Client: The target is a bacterial nuclear transport factor 2 family protein: MKMTYDEFAAWIDEYFEVFNKYGQDPDEIHRMDKYFSKDVVYNPYIAYVGKVEGRENWYKVLTSHPSGIERLTPEHLVIDERQQVFVAQIRTDIIDRDTQELLLTKRYLCRYPLVEEEGAMKIARLDFFWEILPTGALEIDDVFERDWKKNPDGPQRLES

The starting nanobody, numbered sequentially along its chain, is: QLQLVESGGGLVQAGGSMRLSCAASGTSKVGPDGWHRQAPGKQRELVAKIFKGVEIYDDSVKGRFTISRDNTKNTVYLQMNSLKVEDTAVYYCAAWDMSRNFPVYWGQGTQVTVSS

In silico complex, binder last:
Amino acid sequence: MKMTYDEFAAWIDEYFEVFNKYGQDPDEIHRMDKYFSKDVVYNPYIAYVGKVEGRENWYKVLTSHPSGIERLTPEHLVIDERQQVFVAQIRTDIIDRDTQELLLTKRYLCRYPLVEEEGAMKIARLDFFWEILPTGALEIDDVFERDWKKNPDGPQRLES
Amino acid sequence: QLQLVESGGGLVQAGGSMRLSCAASGTSKVGPDGWHRQAPGKQRELVAKIFKGVEIYDDSVKGRFTISRDNTKNTVYLQMNSLKVEDTAVYYCAAWDMSRNFPVYWGQGTQVTVSS
Repeated sequence: MKMTYDEFAAWIDEYFEVFNKYGQDPDEIHRMDKYFSKDVVYNPYIAYVGKVEGRENWYKVLTSHPSGIERLTPEHLVIDERQQVFVAQIRTDIIDRDTQELLLTKRYLCRYPLVEEEGAMKIARLDFFWEILPTGALEIDDVFERDWKKNPDGPQRLES
Repeated sequence: QLQLVESGGGLVQAGGSMRLSCAASGTSKVGPDGWHRQAPGKQRELVAKIFKGVEIYDDSVKGRFTISRDNTKNTVYLQMNSLKVEDTAVYYCAAWDMSRNFPVYWGQGTQVTVSS
């Protein structure tokens, strides 16, 4: 059933906490079933990706990062309780799985419309809008490549 | 640097089938992963893409086109079945990085013409 503003805010806090613990672990990704509709759609609007349809496909994307892990920090929220939609400005820190080194920080906005499914509110879509970095800068997919550190001619990390 | 070479285009009758191939040559960790097309007077548009193991299709080709990739040959394929006149376009294979708003590399394109 629809959530009040305070219930929605608490649900969002829980979502990010659970995502950060389990949302990229192939053995634990099922814990995200509470938050994602079976028919969830990932829309990365700023890239020529198209849309990823279905929870199983979305989980395949989320668990595809062999050498790094995303840590999501919501910095700003806009909550629409009448439409059951929220928008988050999210800082994404990419952390090396083995060394725990911070590799990259990037921000994006994501619009999360919810739908009622089996008596609970669940994310129906993720509409992603990413920060554009300068040409030649290290990007998220670069740090997920196994050997990126060994390529001196490859993309370079931005100085903070 | 990476070069992408498409092959398999040509003339085909409506209802027919055609298979496009795109082979990468040169040294790169970025291989071909998608197909786009451009009809006369239109913008280039996504047809199909493999994204992190997930096949993504434009709605106009779902159920008719199949994308596949052979990583050992660094080659991407597009199987096109039940072709329609509106599928007539130049088809481009692409390799791209999600974070850059556009493909990193394009092939030169191959013409597909579907006749009624």

Consultant: All the structures and binding effects here come from computation rather than measurement.

Client: What happens to binding when the binder carries lysine 49 to phenylalanine, lysine 52 to phenylalanine and glycine 53 to leucine? In CDR2, Lys49 touches target Val49, Lys52 touches target Val61 and Ser64, and Gly53 grazes target Lys60.

Consultant: Binding probably improves, and this mutant becomes the baseline. The pose shifts. Phe49 keeps target Val49, Phe52 meets target Val61, Phe144 and Trp148, and Leu53 reaches a target patch including Ser64, Trp148 and Pro155. Burying nonpolar surface likely helps, though no single change can take the credit.

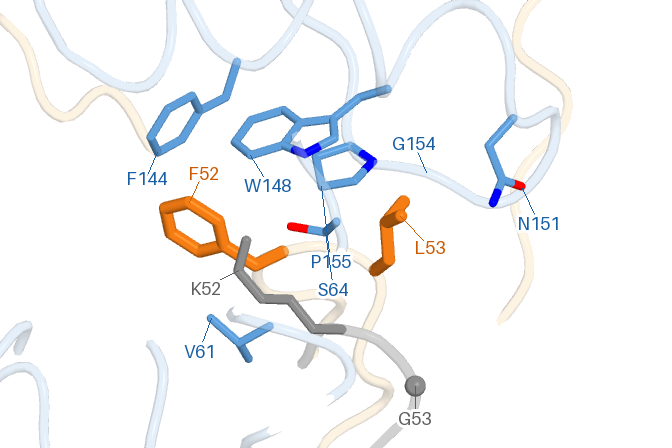
Lysine 52 to phenylalanine and glycine 53 to leucine, with old side chains gray, new ones orange, and target residues including Val61, Phe144 and Trp148 blue. Dashes in these pictures mark polar contacts in a single prediction; the description keeps to bonds found in a majority of the models.

Client: Assess whether tryptophan 96 to leucine damages binding. This CDR3 tryptophan rests against target Ile46 and Val49.

Consultant: It doesn't; predicted binding improves, and Leu96 joins the baseline. It keeps only target Ile46, which binder Phe102 now also reaches, while binder Phe52 gains target Ile140. The smaller side chain may let its neighbours settle closer.

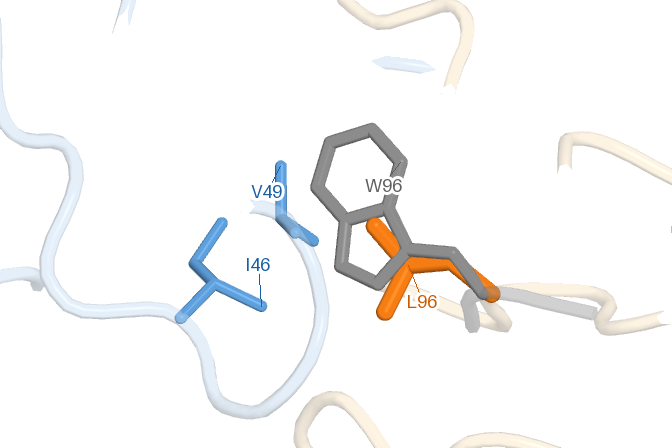
Tryptophan 96 to leucine, beside target Ile46 and Val49.

Client: Does phenylalanine 102 to tryptophan gain or lose affinity against the baseline? The CDR3 phenylalanine touches target Ile46 and Trp130.

Consultant: It is predicted to lose a great deal. Trp102 keeps both partners, but binder Phe51 loses target Tyr42 and Trp130, and binder Leu53 loses target Trp148. The larger ring may push CDR2 out of place.

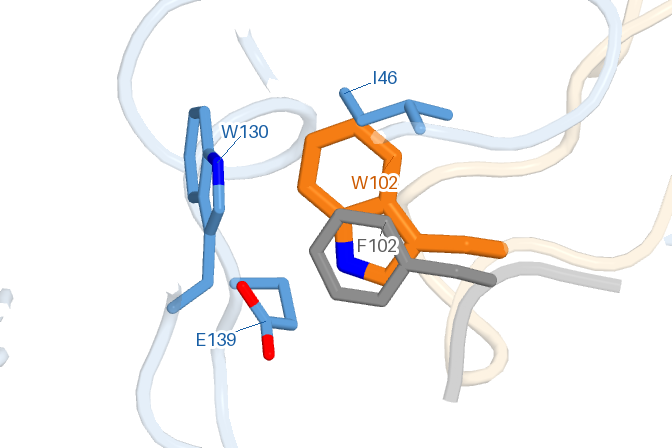
Phenylalanine 102 to tryptophan, with target Ile46, Trp130 and Glu139.

Client: Label this mutant as gain, loss or neutral: threonine 27 to proline, phenylalanine 49 to tyrosine and phenylalanine 51 to methionine. Thr27 in CDR1 grazes target Leu158. In CDR2, Phe49 touches target Val49, and Phe51 sits among target Tyr42, Pro44, Ile46, Val49 and Trp130.

Consultant: A large predicted loss. Pro27 has no lasting contact, Tyr49 keeps target Val49, and Met51 gains target Val52 but gives up Ile46 and Trp130. Losing the ring at 51 is a plausible cause, though this mutant cannot separate the changes.

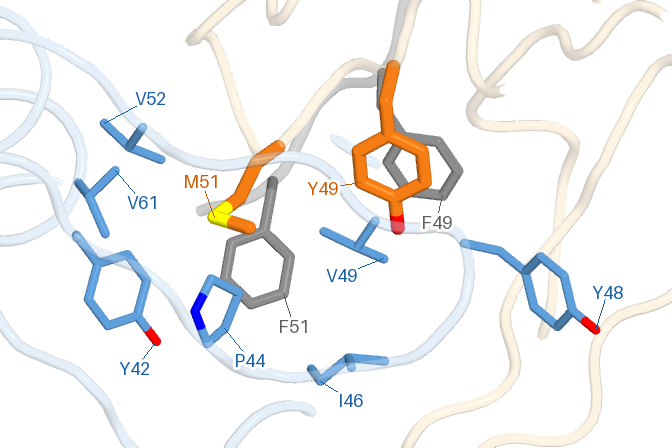
Phenylalanine 51 to methionine and phenylalanine 49 to tyrosine, near target Tyr42, Pro44, Ile46 and Val49.

Client: Would phenylalanine 51 to methionine alone, in that same nonpolar patch, compromise the binder's hold?

Consultant: Yes, the modelled hold weakens severely. Met51 retains only target Pro44 and Val49, and binder Phe52 loses target His65 and Ile140. A flexible chain apparently cannot replace the broad, rigid ring.

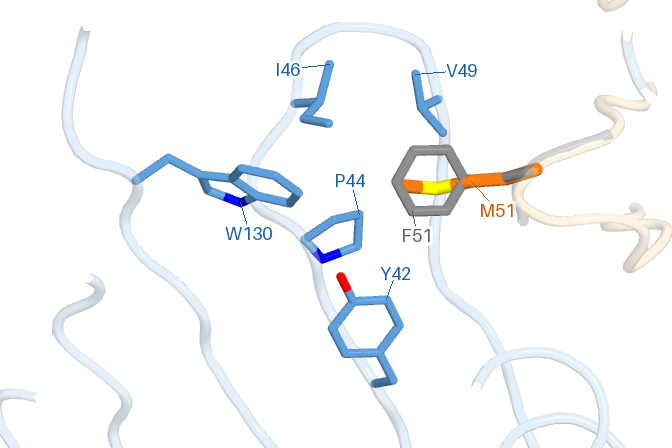
Phenylalanine 51 to methionine, among target Tyr42, Pro44, Ile46, Val49 and Trp130.

Client: What happens with phenylalanine 49 to lysine, leucine 53 to glutamate and arginine 100 to serine? Phe49 touches target Val49, Leu53 lies against target Ser64 and Trp148, and Arg100 in CDR3 skims target Glu159.

Consultant: Binding probably deteriorates. Lys49 still touches target Val49, Glu53 hydrogen-bonds to target Asn151, and the Ser100 backbone bonds to target Glu139. These polar contacts seem not to repay the packing lost at binder positions 51 to 53.

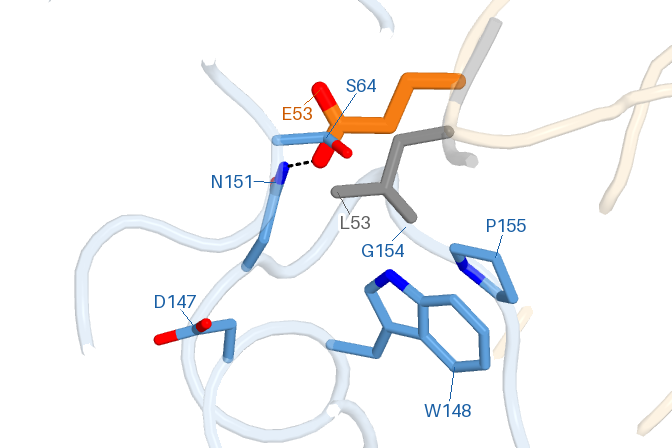
Leucine 53 to glutamate, near target Ser64, Trp148 and Asn151.

Client: Assess whether lysine 29 to isoleucine damages binding. This CDR1 lysine forms salt bridges with target Asp142 and Glu145.

Consultant: It does; computed binding suffers. Ile29 makes a backbone hydrogen bond with target Leu158 but cannot pair with acidic side chains, which likely explains the loss. Binder Phe51 and Phe52 also shed some packing.

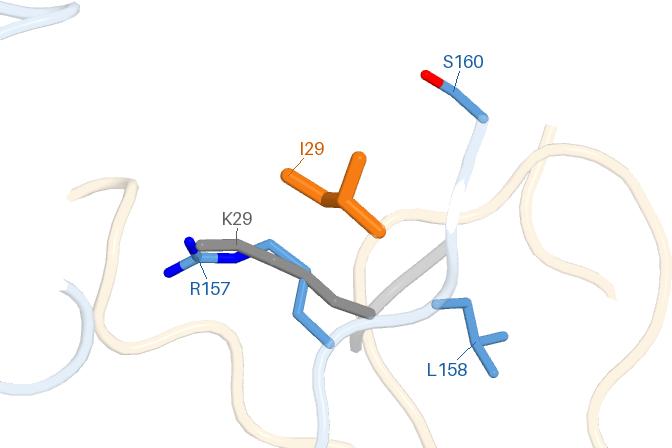
Lysine 29 to isoleucine, with the old binder laid onto the new pose, near target Arg157, Leu158 and Ser160.

Client: Explain whether valine 54 to tyrosine gains or loses affinity. The CDR2 valine leans on Asn57, Lys60 and Val61 in a target helix.

Consultant: Predicted affinity falls sharply. Tyr54 hydrogen-bonds to target Asn57 and trades target Lys60 for Val52, while binder Met98 loses target Ile140. The ring may be too bulky here, although the contacts hardly explain so large a drop.

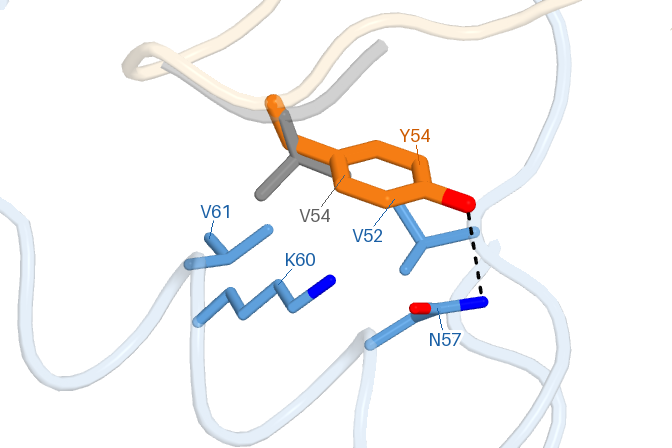
Valine 54 to tyrosine, with target Val52, Asn57, Lys60 and Val61.

Client: Is leucine 96 to tyrosine a gain, a loss or neutral? The leucine touches target Ile46.

Consultant: A loss, and predicted to be large. Tyr96 moves onto target Val49, binder Phe51 loses target Trp130, and binder Phe52 loses target His65 and Ile140. As with tryptophan, an aromatic ring here seems to hinder the surrounding packing.

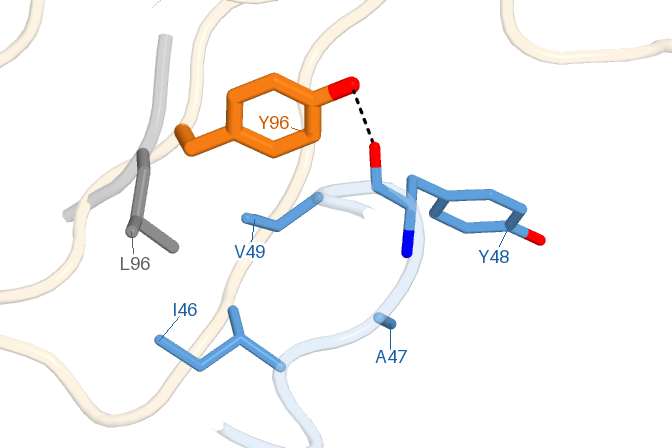
Leucine 96 to tyrosine, beside target Ile46, Ala47, Tyr48 and Val49.

Client: Would serine 28 to arginine compromise the hold? This CDR1 serine only brushes target Leu158.

Consultant: Unlikely; the predicted hold stays about the same, and the baseline keeps serine. Arg28 finds no stable partner, so it probably faces solvent.

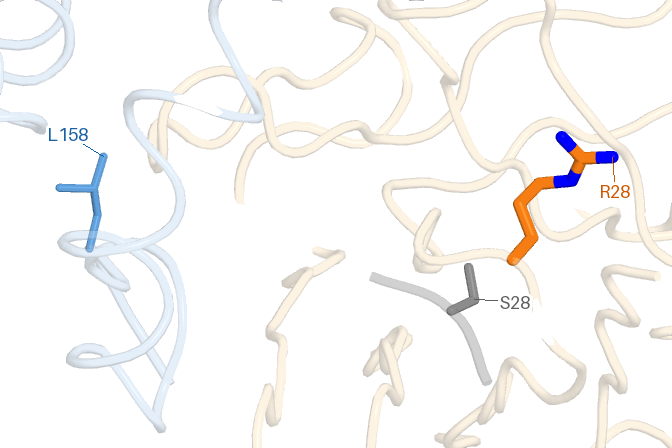
Serine 28 to arginine, near target Leu158.

Client: What happens with aspartate 33 to asparagine, leucine 96 to histidine and asparagine 101 to aspartate? Asp33 in CDR1 forms a salt bridge with target Lys150. In CDR3, Leu96 touches target Ile46 and Asn101 touches target Ile132.

Consultant: Binding is expected to deteriorate badly, and the pose shifts. Asn33 loses the salt bridge, His96 touches target Val49 and hydrogen-bonds to the backbone of target Ala47, and Asp101 merely grazes target Ile46. Lost charge pairing and lost packing may both contribute.

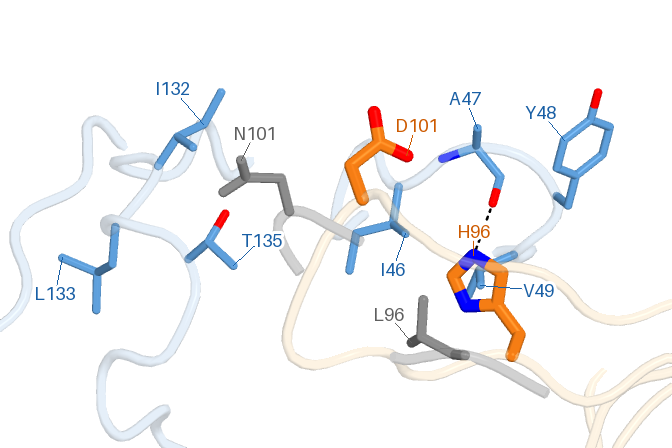
Leucine 96 to histidine and asparagine 101 to aspartate, near target Ile46, Ala47, Val49 and Ile132.

Client: Assess whether methionine 98 to tryptophan damages binding. This CDR3 methionine lies against target Trp130, Ile140 and Asp141.

Consultant: It doesn't; modelled binding improves, and Trp98 enters the baseline. It keeps those partners and adds target Glu139, probably filling the site more fully. Binder Asp97 also no longer sits close to target Asp141, which may ease repulsion.

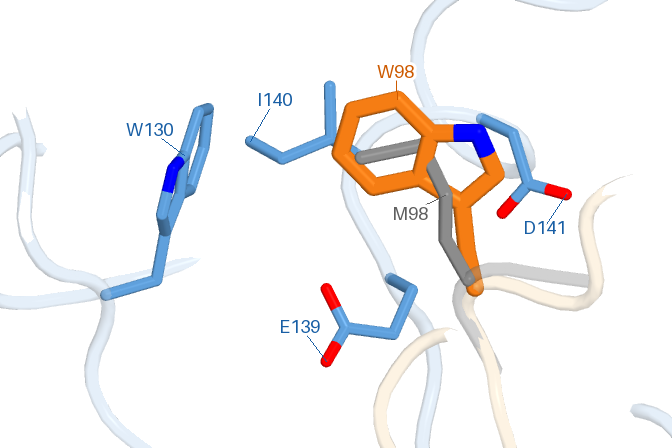
Methionine 98 to tryptophan, with target Trp130, Glu139, Ile140 and Asp141.

Client: Is affinity gained or lost with leucine 53 to glycine, tryptophan 98 to methionine and arginine 100 to serine? Leu53 touches target Ser64 and Trp148, Trp98 has the partners just described, and Arg100 skims target Thr135.

Consultant: Predicted affinity drops steeply. Gly53 and Ser100 make no lasting contact, and Met98 loses target Glu139 and Ile140, though its backbone bonds to target Asp141. Undoing the favourable tryptophan likely costs something, and removing leucine from target Trp148 may add to it.

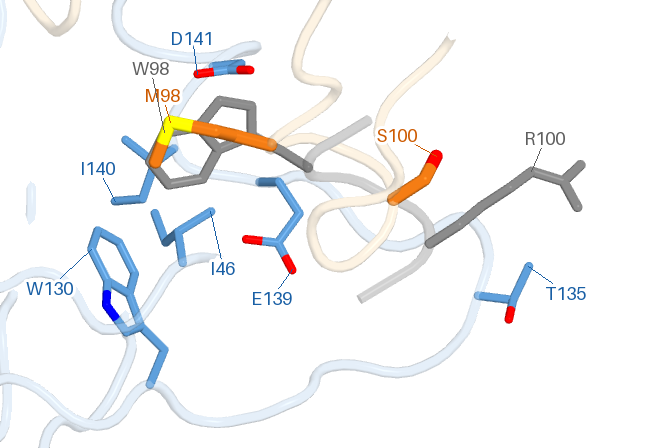
Tryptophan 98 to methionine and arginine 100 to serine, near target Trp130, Thr135, Glu139, Ile140 and Asp141.

Client: How would you label phenylalanine 49 to isoleucine, phenylalanine 52 to tyrosine and asparagine 101 to valine? Phe49 touches target Val49, Asn101 touches target Ile132, and Phe52 nestles among target Val61, His65, Ile140, Phe144 and Trp148.

Consultant: A large computed loss, with a shifted pose. Ile49 keeps its partner, while Val101 scarcely reaches its own. Tyr52 hydrogen-bonds to target Asp141 but leaves His65 and Ile140, and binder Trp98 loses target Trp130. The hydroxyl may draw the ring out of position, but its effect is not isolated.

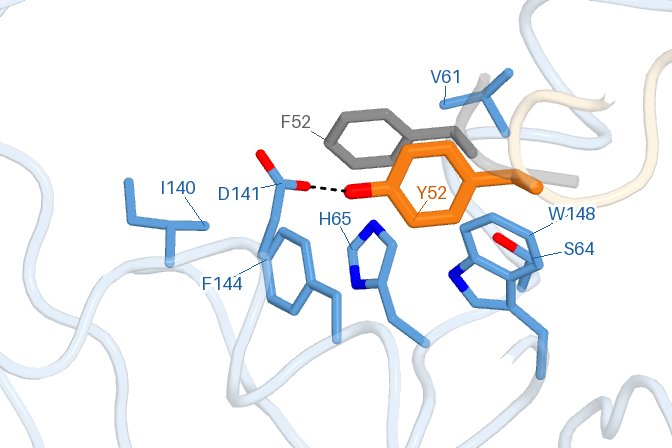
Phenylalanine 52 to tyrosine, among target Val61, His65, Ile140, Asp141, Phe144 and Trp148.

Client: Would phenylalanine 49 to valine, phenylalanine 52 to arginine and phenylalanine 102 to isoleucine compromise the hold? Phe49 and Phe52 have those same baseline partners, and Phe102 touches target Ile46 and Trp130.

Consultant: Yes, the predicted hold weakens greatly, and the pose moves. Binder Val49 still touches target Val49. Arg52 forms a salt bridge with target Asp141 but loses His65, Ile140 and Phe144, and Ile102 has no steady contact. The bridge probably cannot replace so much aromatic packing.

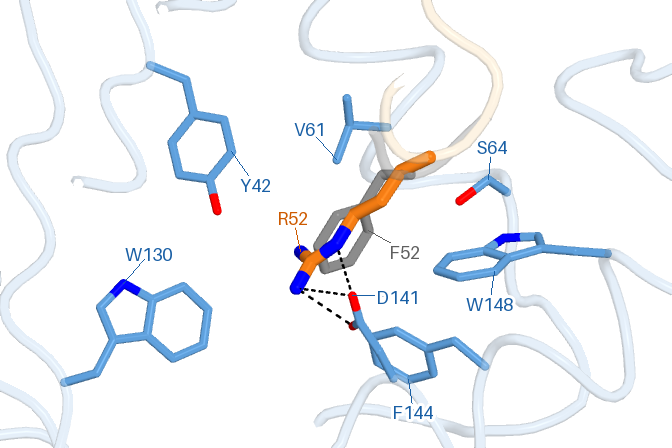
Phenylalanine 52 to arginine, near target Val61, Asp141, Phe144 and Trp148.

Client: Which design comes out best overall?

Consultant: The one carrying Phe49, Phe52, Leu53, Leu96 and Trp98. It is predicted to bind far better than the start, with a confidently modelled interface: QLQLVESGGGLVQAGGSMRLSCAASGTSKVGPDGWHRQAPGKQRELVAFIFFLVEIYDDSVKGRFTISRDNTKNTVYLQMNSLKVEDTAVYYCAALDWSRNFPVYWGQGTQVTVSS

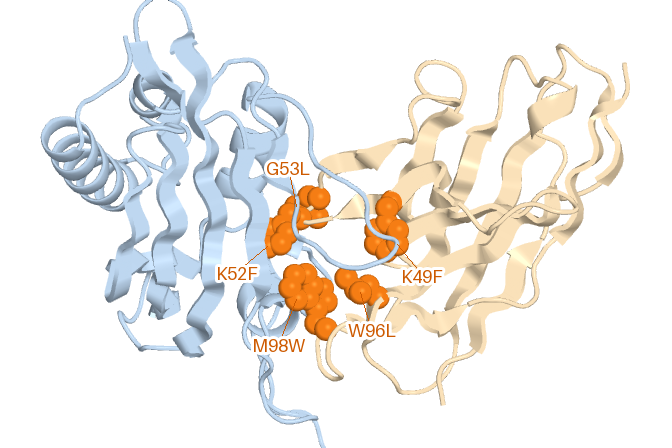
The whole final complex, with the target pale blue, the binder pale orange and the side chains that differ from the start as orange spheres.

Client: What does this target want from a binder?

Consultant: The predictions favour closely fitted nonpolar side chains in CDR2 and CDR3. Binder Phe51 covers target Tyr42, Pro44, Ile46 and Val49. Binder Phe52 sits among target Val61, Ile140, Phe144 and Trp148, with binder Leu53 alongside, though their benefit appears only together with Phe49. Around target Trp130, the binder does best with tryptophan at 98 and phenylalanine at 102. Smaller aliphatic residues suit binder positions 54 and 96, and a positive charge at 29 complements the target's acidic patch around Asp142.

They disfavour methionine at 51, tyrosine at 54, aromatic rings at 96 and tryptophan at 102. Mutants that exchange nonpolar packing for a new hydrogen bond or salt bridge repeatedly fare worse, so the predictions favour preserving that packing first.